Biochemist: What surface does the binder cover on this target, a TLDc domain-containing protein from Paramecium?

Target: MIFQSQNGYIFGAYSPCQWQQNLRNYVQDDTLSSFLFSQTQDQIYPLIQDRKQYAIYCNSGYGPTFGGGHDLHINANFKDGHQSLGHTYENKSSNLFGQDKPNISECEIFELKFI

Starting binder: MRDVTIESVRPVDDDPNTVEVTLEHNGRRVRIFLRAISDDGTRWEYVRSVDADDVPDEVKRTVIIKVKLIMLAAGGSPDRIEIREL

Structure prediction before any mutation:
């Protein structure tokens, strides 16, 4: 997933986990391949191994949500959200939004299927 | 960003740090080479168009972002994944 805030910051995430609207729970990433990223800061925030059970959070009332903190939360309207890295994804002075709120202007979602 | 669609990322036989990217921009298929400039796959540079097309700088930046994510997600094996935009 790739997002752009109104101030031009580009950020996003990858997870191999399947999104399940009715789950109301976390999905574990056994591959340890999930990450958050800031393109603007040129940084990758990998999944913490001992926190793999919190890789994504699935709830039909939420947009894309990552981590138990939640480390990255996108509202169901795909405009607003928050970040608080460090619980499930490594924090290295992250500033995904370039501001307090994301005010998302663009979003792209890709599916990658392993063959 | 939405005006650049990645169709494929394929290894180049004689250069393990280079990939051939097939993309669509404004209804036209474009083939380019990108080169990894870091050992961890986080940094890529535009090399050239396969068919000597003029590629706009915005398209170069967008394709670098998308290919970086694809390559990181694929663990360096992009031919083992199928890409589907939603």
């Amino acid at each position: 997933m790739i997002f752009q805030s109104q101030n031009g910051y580009i950020f996003g995430a990858y997870s191999p986990c399947q999104w399940q609207q009715n789950l109301r729970n976390y999905v574990q990433d056994d591959t340890l391949s999930s990450f958050l990223f800031s393109q603007t800061q040129d940084q990758i925030y990998p999944l913490i191994q001992d926190r793999k059970q919190y890789a994504i959070y699935c709830n039909s009332g939420y947009g894309p949500t990552f981590g138990g903190g939640h480390d990255l939360h996108i509202n169901a309207n795909f405009k607003d959200g928050h970040q608080s890295l460090g619980h499930t994804y490594e924090n290295k002075s992250s500033n995904l939004f370039g501001q307090d709120k994301p005010n998302i202007s663009e979003c792209e979602i890709f599916e990658l299927k392993f063959i | 960003m939405r005006d650049v669609t990645i169709e494929s990322v394929r290894p180049v036989d004689d250069d393990p740090n280079t990939v051939e990217v097939t993309l669509e921009h404004n209804g036209r298929r474009v083939r380019i080479f990108l080169r990894a400039i870091s050992d961890d796959g986080t940094r890529w540079e535009y090399v050239r168009s396969v068919d000597a097309d003029d590629v706009p700088d915005e398209v170069k930046r967008t394709v670098i972002i998308k290919v970086k994510l694809i390559m990181l997600a694929a663990g360096g094996s992009p031919d083992r994944i199928e890409i589907r935009e939603l």

Structural biologist: It covers a largely hydrophobic patch of strands with acidic residues at the rim. The binder's first helix lies against the target's I2, Y14, F35, F37 and F110, while its last strand and flanking residues pair with the target's backbone from I109 to I115. The structures are computed, and each effect is judged from a prediction of the interface, with nothing measured in a lab.

Biochemist: With that binder as the reference, what does A73K+I81K+E85Q do?

Structural biologist: It is predicted to be harmful, and no reliable pose emerges. In the reference, the binder's A73 rests against the target's Y14, I81 against L112 and F114, and E85 against F110. Putting charged lysines into those first two hydrophobic contacts is probably costly, though the three changes can't be separated.

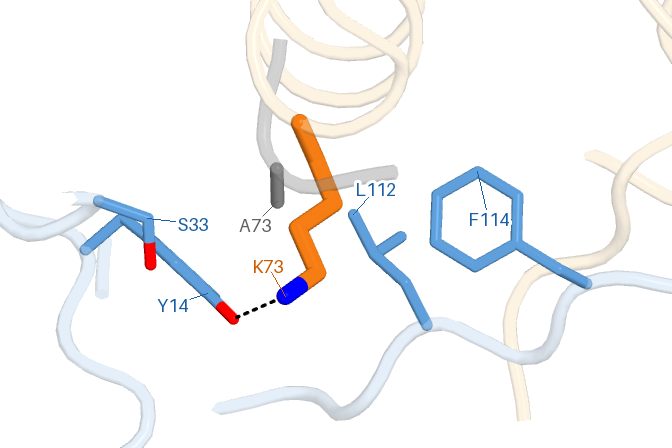
A73K is shown near the target's Y14, L112 and F114, with the old side chain in gray, the new one in orange and target residues in blue. In every panel, a dashed line is a polar contact in that particular model; the text goes by what most predictions agree on, which may be fewer bonds.

Biochemist: What about M1Y+E82M?

Structural biologist: That pair is predicted to impair binding. The binder's M1 touches the target's I2 and E108; tyrosine adds E106, C107 and a hydrogen bond to the I2 backbone. At binder position 82, methionine still lies against the target's I115 but loses the backbone hydrogen bond to K113. Weaker strand pairing may outweigh the new contacts, or the tyrosine may itself be a poor fit.

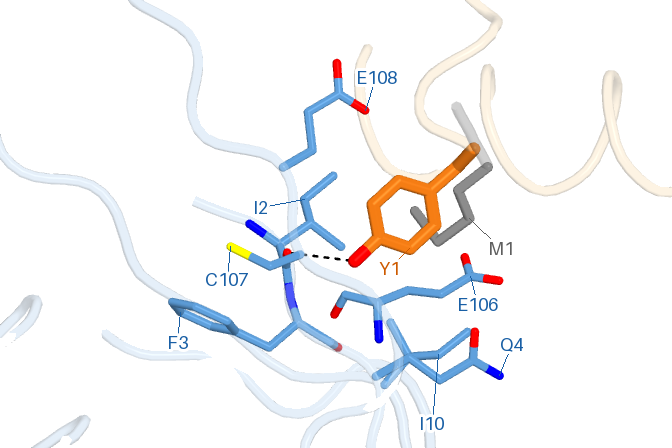
M1Y is shown with the target's I2, E106, C107 and E108.

Biochemist: And M1Y on its own?

Structural biologist: It is predicted to be damaging, and the binder can't be placed with confidence. So the tyrosine is unfavorable even without E82M, despite the extra contacts in the previous round. A flexible methionine may settle against the target's I2 more easily than a rigid ring.

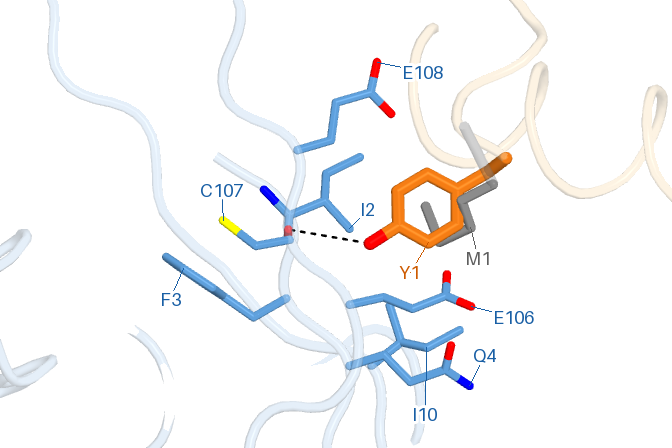
M1Y is shown among the target's I2, Q4, I10 and E108.

Biochemist: How does R2N+L86V fare?

Structural biologist: It is predicted to be tolerated, with no gain, so the reference stays. The binder's R2 hydrogen bonds with the target's C107 and E108, whereas asparagine makes no lasting contact. The binder's L86 packs and pairs with the target's I109, while valine touches E111 instead. Those contacts at the chain ends appear dispensable, at least in this combination.

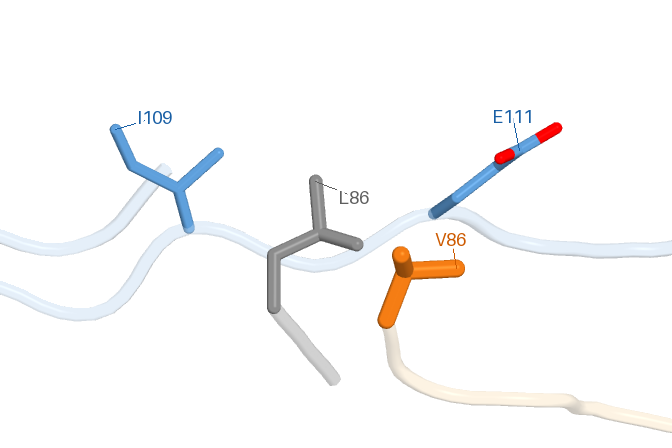
L86V is shown beside the target's I109 and E111.

Biochemist: In the helix, what happens with A73F+A74E?

Structural biologist: The change is predicted to be very harmful, leaving no dependable pose. The binder's A73 sits against the target's Y14, and A74 just grazes F114. I would infer that there is little room for a ring at the first position, or that a charge is unwelcome beside the aromatic at the second.

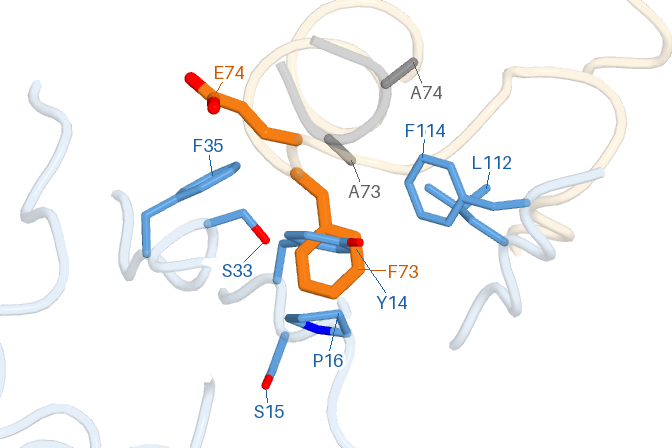
A73F+A74E is laid onto the earlier design's pose, near the target's Y14, F35 and F114.

Biochemist: What is the prediction for A73Y+I83D+R84K?

Structural biologist: It is predicted to impair binding severely, again without a trustworthy pose. Besides enlarging the residue facing the target's Y14, it puts an acid where the binder's I83 meets the target's L112. It also alters the binder's R84, which has a salt bridge and a backbone hydrogen bond with the target's E111. Lysine keeps that charge, so crowding and a buried acid are the likelier causes.

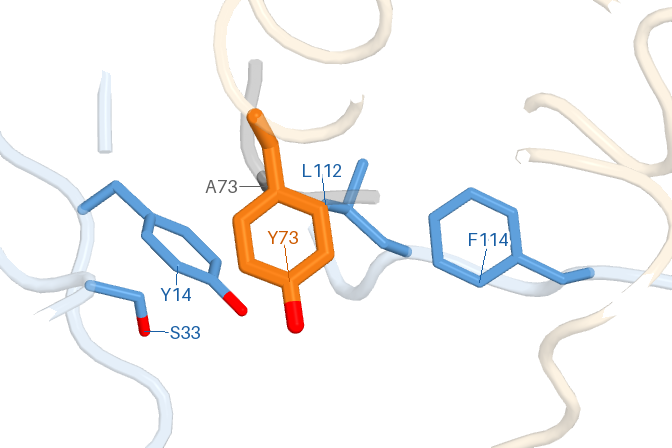
A73Y is shown with the target's Y14, S33, L112 and F114.

Biochemist: What does R2I do?

Structural biologist: This one is predicted to be harmful. Isoleucine gives up the arginine's contacts with the target's C107 and E108, while the binder's M1 picks up backbone hydrogen bonds to the target's Q4 and E106. Asparagine lost the same contacts without a penalty, albeit alongside L86V, so that loss alone doesn't explain the result.

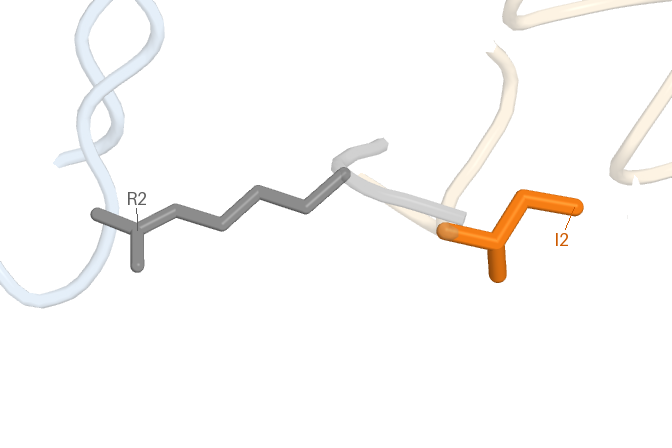
R2I is shown with the old binder laid onto the new pose and no target residue close enough to draw.

Biochemist: And K68R+R80N?

Structural biologist: Together they are predicted to improve binding, and this becomes the reference. The binder's R68 keeps the lysine's salt bridge to the target's D42, though not its hydrogen bond to Q39, and N80 keeps the backbone bond to the target's I115. Nearby, the binder's K66 gains contact with the target's I2, and L69 loses F35. Arginine's broad charged group may suit the aspartate, but the contacts show no clear cause, and neither change can take the credit alone.

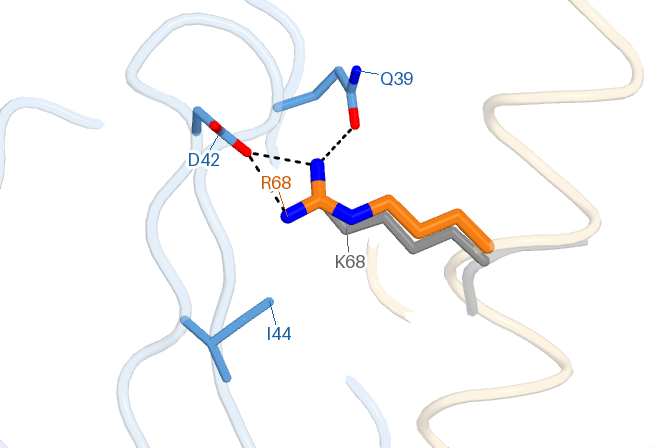
K68R is shown with the target's Q39, D42 and I44.

Biochemist: From there, how does N80F+E82N turn out?

Structural biologist: It is predicted to be damaging. Both positions keep their backbone bonds, to the target's I115 and K113 respectively, and phenylalanine even adds packing against I115. However, the binder's I83 loses touch with the target's L112. Asparagine generally favors strands less than glutamate does, so the paired strand may sit less well.

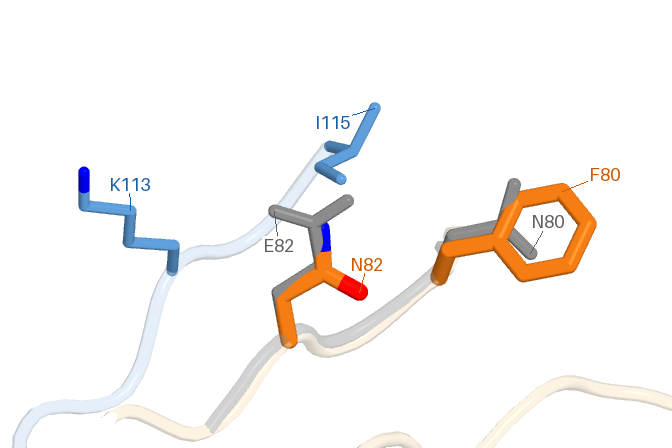
N80F+E82N is shown beside the target's K113 and I115.

Biochemist: What about E82Q alone?

Structural biologist: The change is predicted to be harmless but no better, so it isn't kept. Like glutamate, glutamine pairs with the backbone of the target's K113 and lies against I115. The negative charge seems unnecessary here.

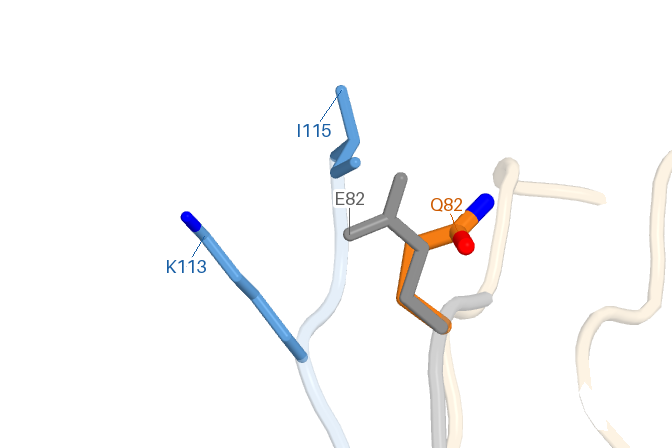
E82Q is shown next to the target's K113 and I115.

Biochemist: And the combination E82Q+I83V+E85P?

Structural biologist: That is predicted to be advantageous, and all three enter the reference. The binder's Q82 keeps its contacts, and V83 meets the target's F110 and L112 as isoleucine did. Proline at 85 only brushes the target's I109 and F110, but it removes an acid from beside the target's E108. The binder's I70 and L86 now reach the target's F110, and L69 regains F35, although K66 loses I2. Since E82Q alone was neutral, relief of charge repulsion or closer packing from the other two is a reasonable inference.

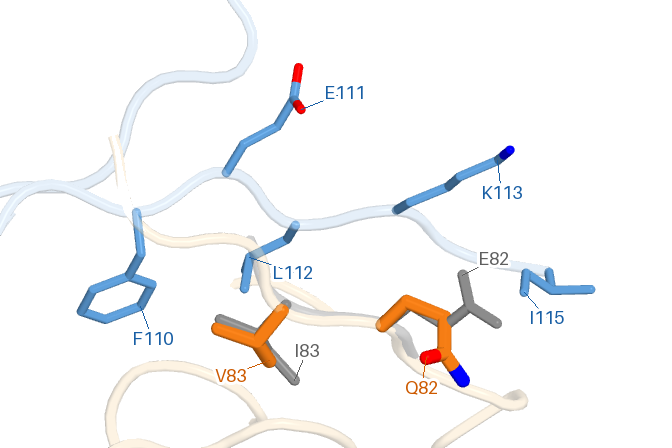
E82Q+I83V is shown along the target's F110, E111, L112, K113 and I115.

Biochemist: What does D39E do in the binder's loop?

Structural biologist: It is predicted to leave binding about the same, and the reference stands. Neither acid makes a consistent contact with the target, so a slightly longer side chain presumably has little to affect.

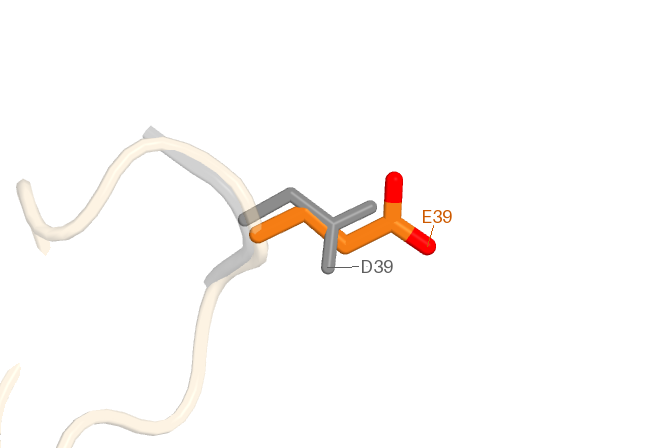
D39E is shown with no target residue near enough to draw.

Biochemist: And V19I, in the binder's second strand?

Structural biologist: It is predicted to be helpful and is carried into the reference. Neither valine nor isoleucine holds any contact with the target. The binder's K66 regains the target's I2, while R68 loses a hydrogen bond to the target's Q39 that comes and goes between predictions. The extra carbon may adjust the binder's own packing, but the interface contacts don't account for the gain.

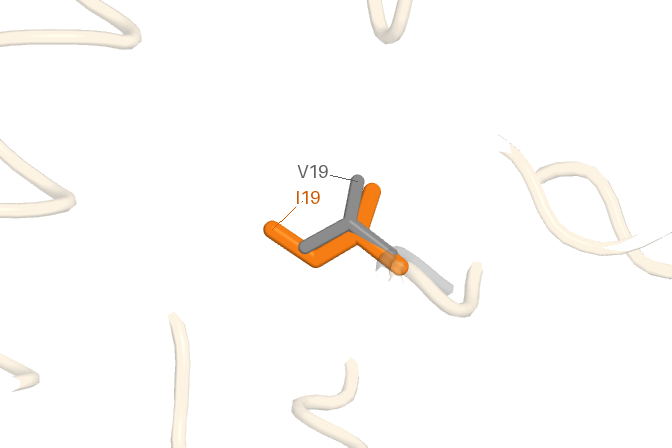
V19I is shown with no target residue within drawing range.

Biochemist: How does R68Q+A73N+N80D compare?

Structural biologist: It is predicted to be highly damaging, and no convincing pose remains. Glutamine removes the charge that pairs with the target's D42, asparagine puts a larger polar group against the target's Y14, and aspartate adds a charge by the target's I115. Every replacement of the binder's A73 has come with an unreliable pose, which suggests a tight space, although each had other changes with it.

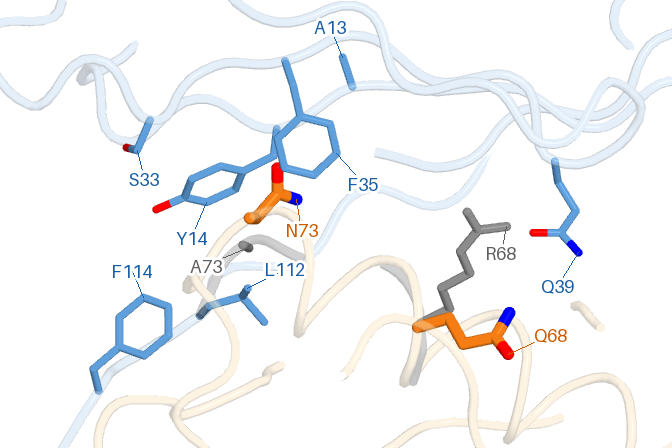
R68Q+A73N is laid onto the earlier design's pose, near the target's Y14, F35 and Q39.

Biochemist: What happens with L69W+N80Y?

Structural biologist: The pair is predicted to be tolerated, without displacing the reference. The binder's L69 nestles against the target's I2, F35 and F37. Tryptophan keeps F37 but trades the others for packing and a hydrogen bond with Q39, while tyrosine adds packing on the target's I115. The binder's R2, R68 and A73 also gain contacts, with the target's E106, Q39 and F35 respectively. Gains and losses may cancel, and a ring at binder position 80 is evidently not always a liability.

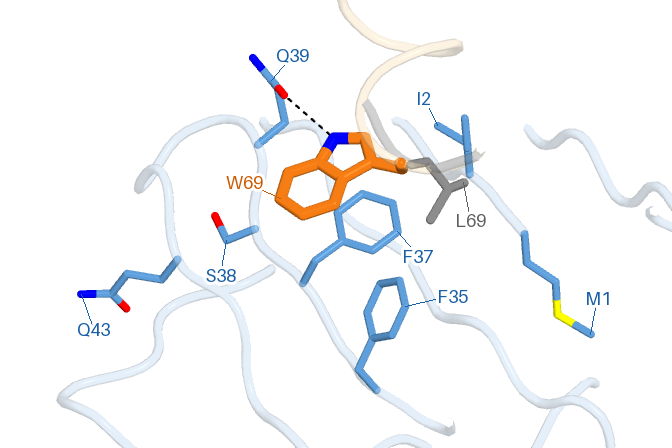
L69W is shown among the target's I2, F35, F37 and Q39.

Biochemist: And Q82R?

Structural biologist: It is predicted to be harmless, with no advantage, and isn't adopted. Arginine retains the backbone bond to the target's K113 and the contact with I115, though the binder's K66 slips off the target's I2. Glutamate, glutamine and arginine all serve here, which suggests that strand pairing matters more than charge.

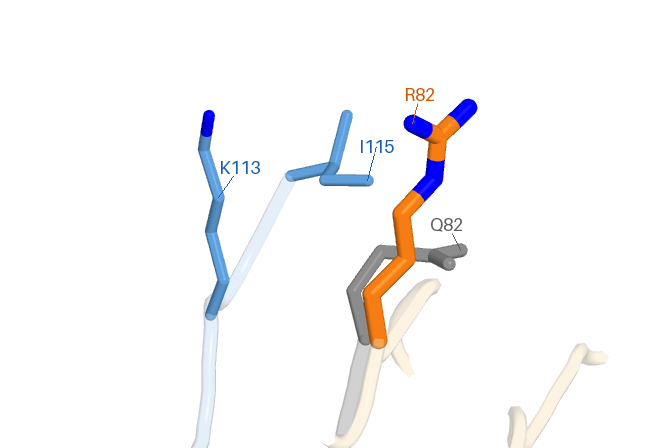
Q82R is shown beside the target's K113 and I115.

Biochemist: Which design is best overall, and what does this target want from a binder?

Structural biologist: The best carries V19I+K68R+R80N+E82Q+I83V+E85P. It is predicted to bind far better than the starting design, with a confidently modelled interface.

Its sequence is: MRDVTIESVRPVDDDPNTIEVTLEHNGRRVRIFLRAISDDGTRWEYVRSVDADDVPDEVKRTVIIKVRLIMLAAGGSPDNIQVRPL

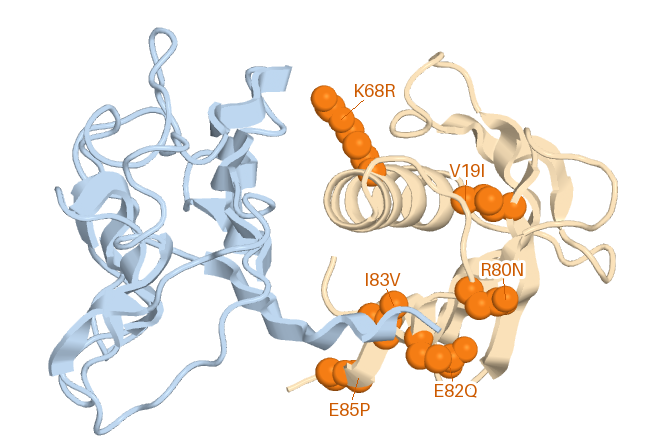
The whole final complex is shown with the target in pale blue, the binder in pale orange and side chains that differ from the start as orange spheres.

Structural biologist: The predictions favor a hydrophobic center with a backbone-paired strand alongside. On the helix, the binder's L69, I70 and L72 cover the target's I2, F35, F37, I44, F110 and L112, while small alanines at 73 and 74 meet Y14 and F114. On the strand, they favor nonpolar side chains at binder positions 81 and 83, facing the target's F110, L112 and F114. Binder residues 80, 82, 84 and 86 supply backbone bonds to the target's I115, K113, E111 and I109, with a long polar side chain suiting 82.

At the rim, the best model pairs the binder's K66 with the target's E108, R43 and R68 with D42, and R84 with E111, and it has no acid at binder position 85. The predictions disfavor tyrosine at binder position 1 and isoleucine at 2. Less certainly, because those changes came in groups, they argue against anything larger than alanine at 73 and against charges at 74, 81 or 83.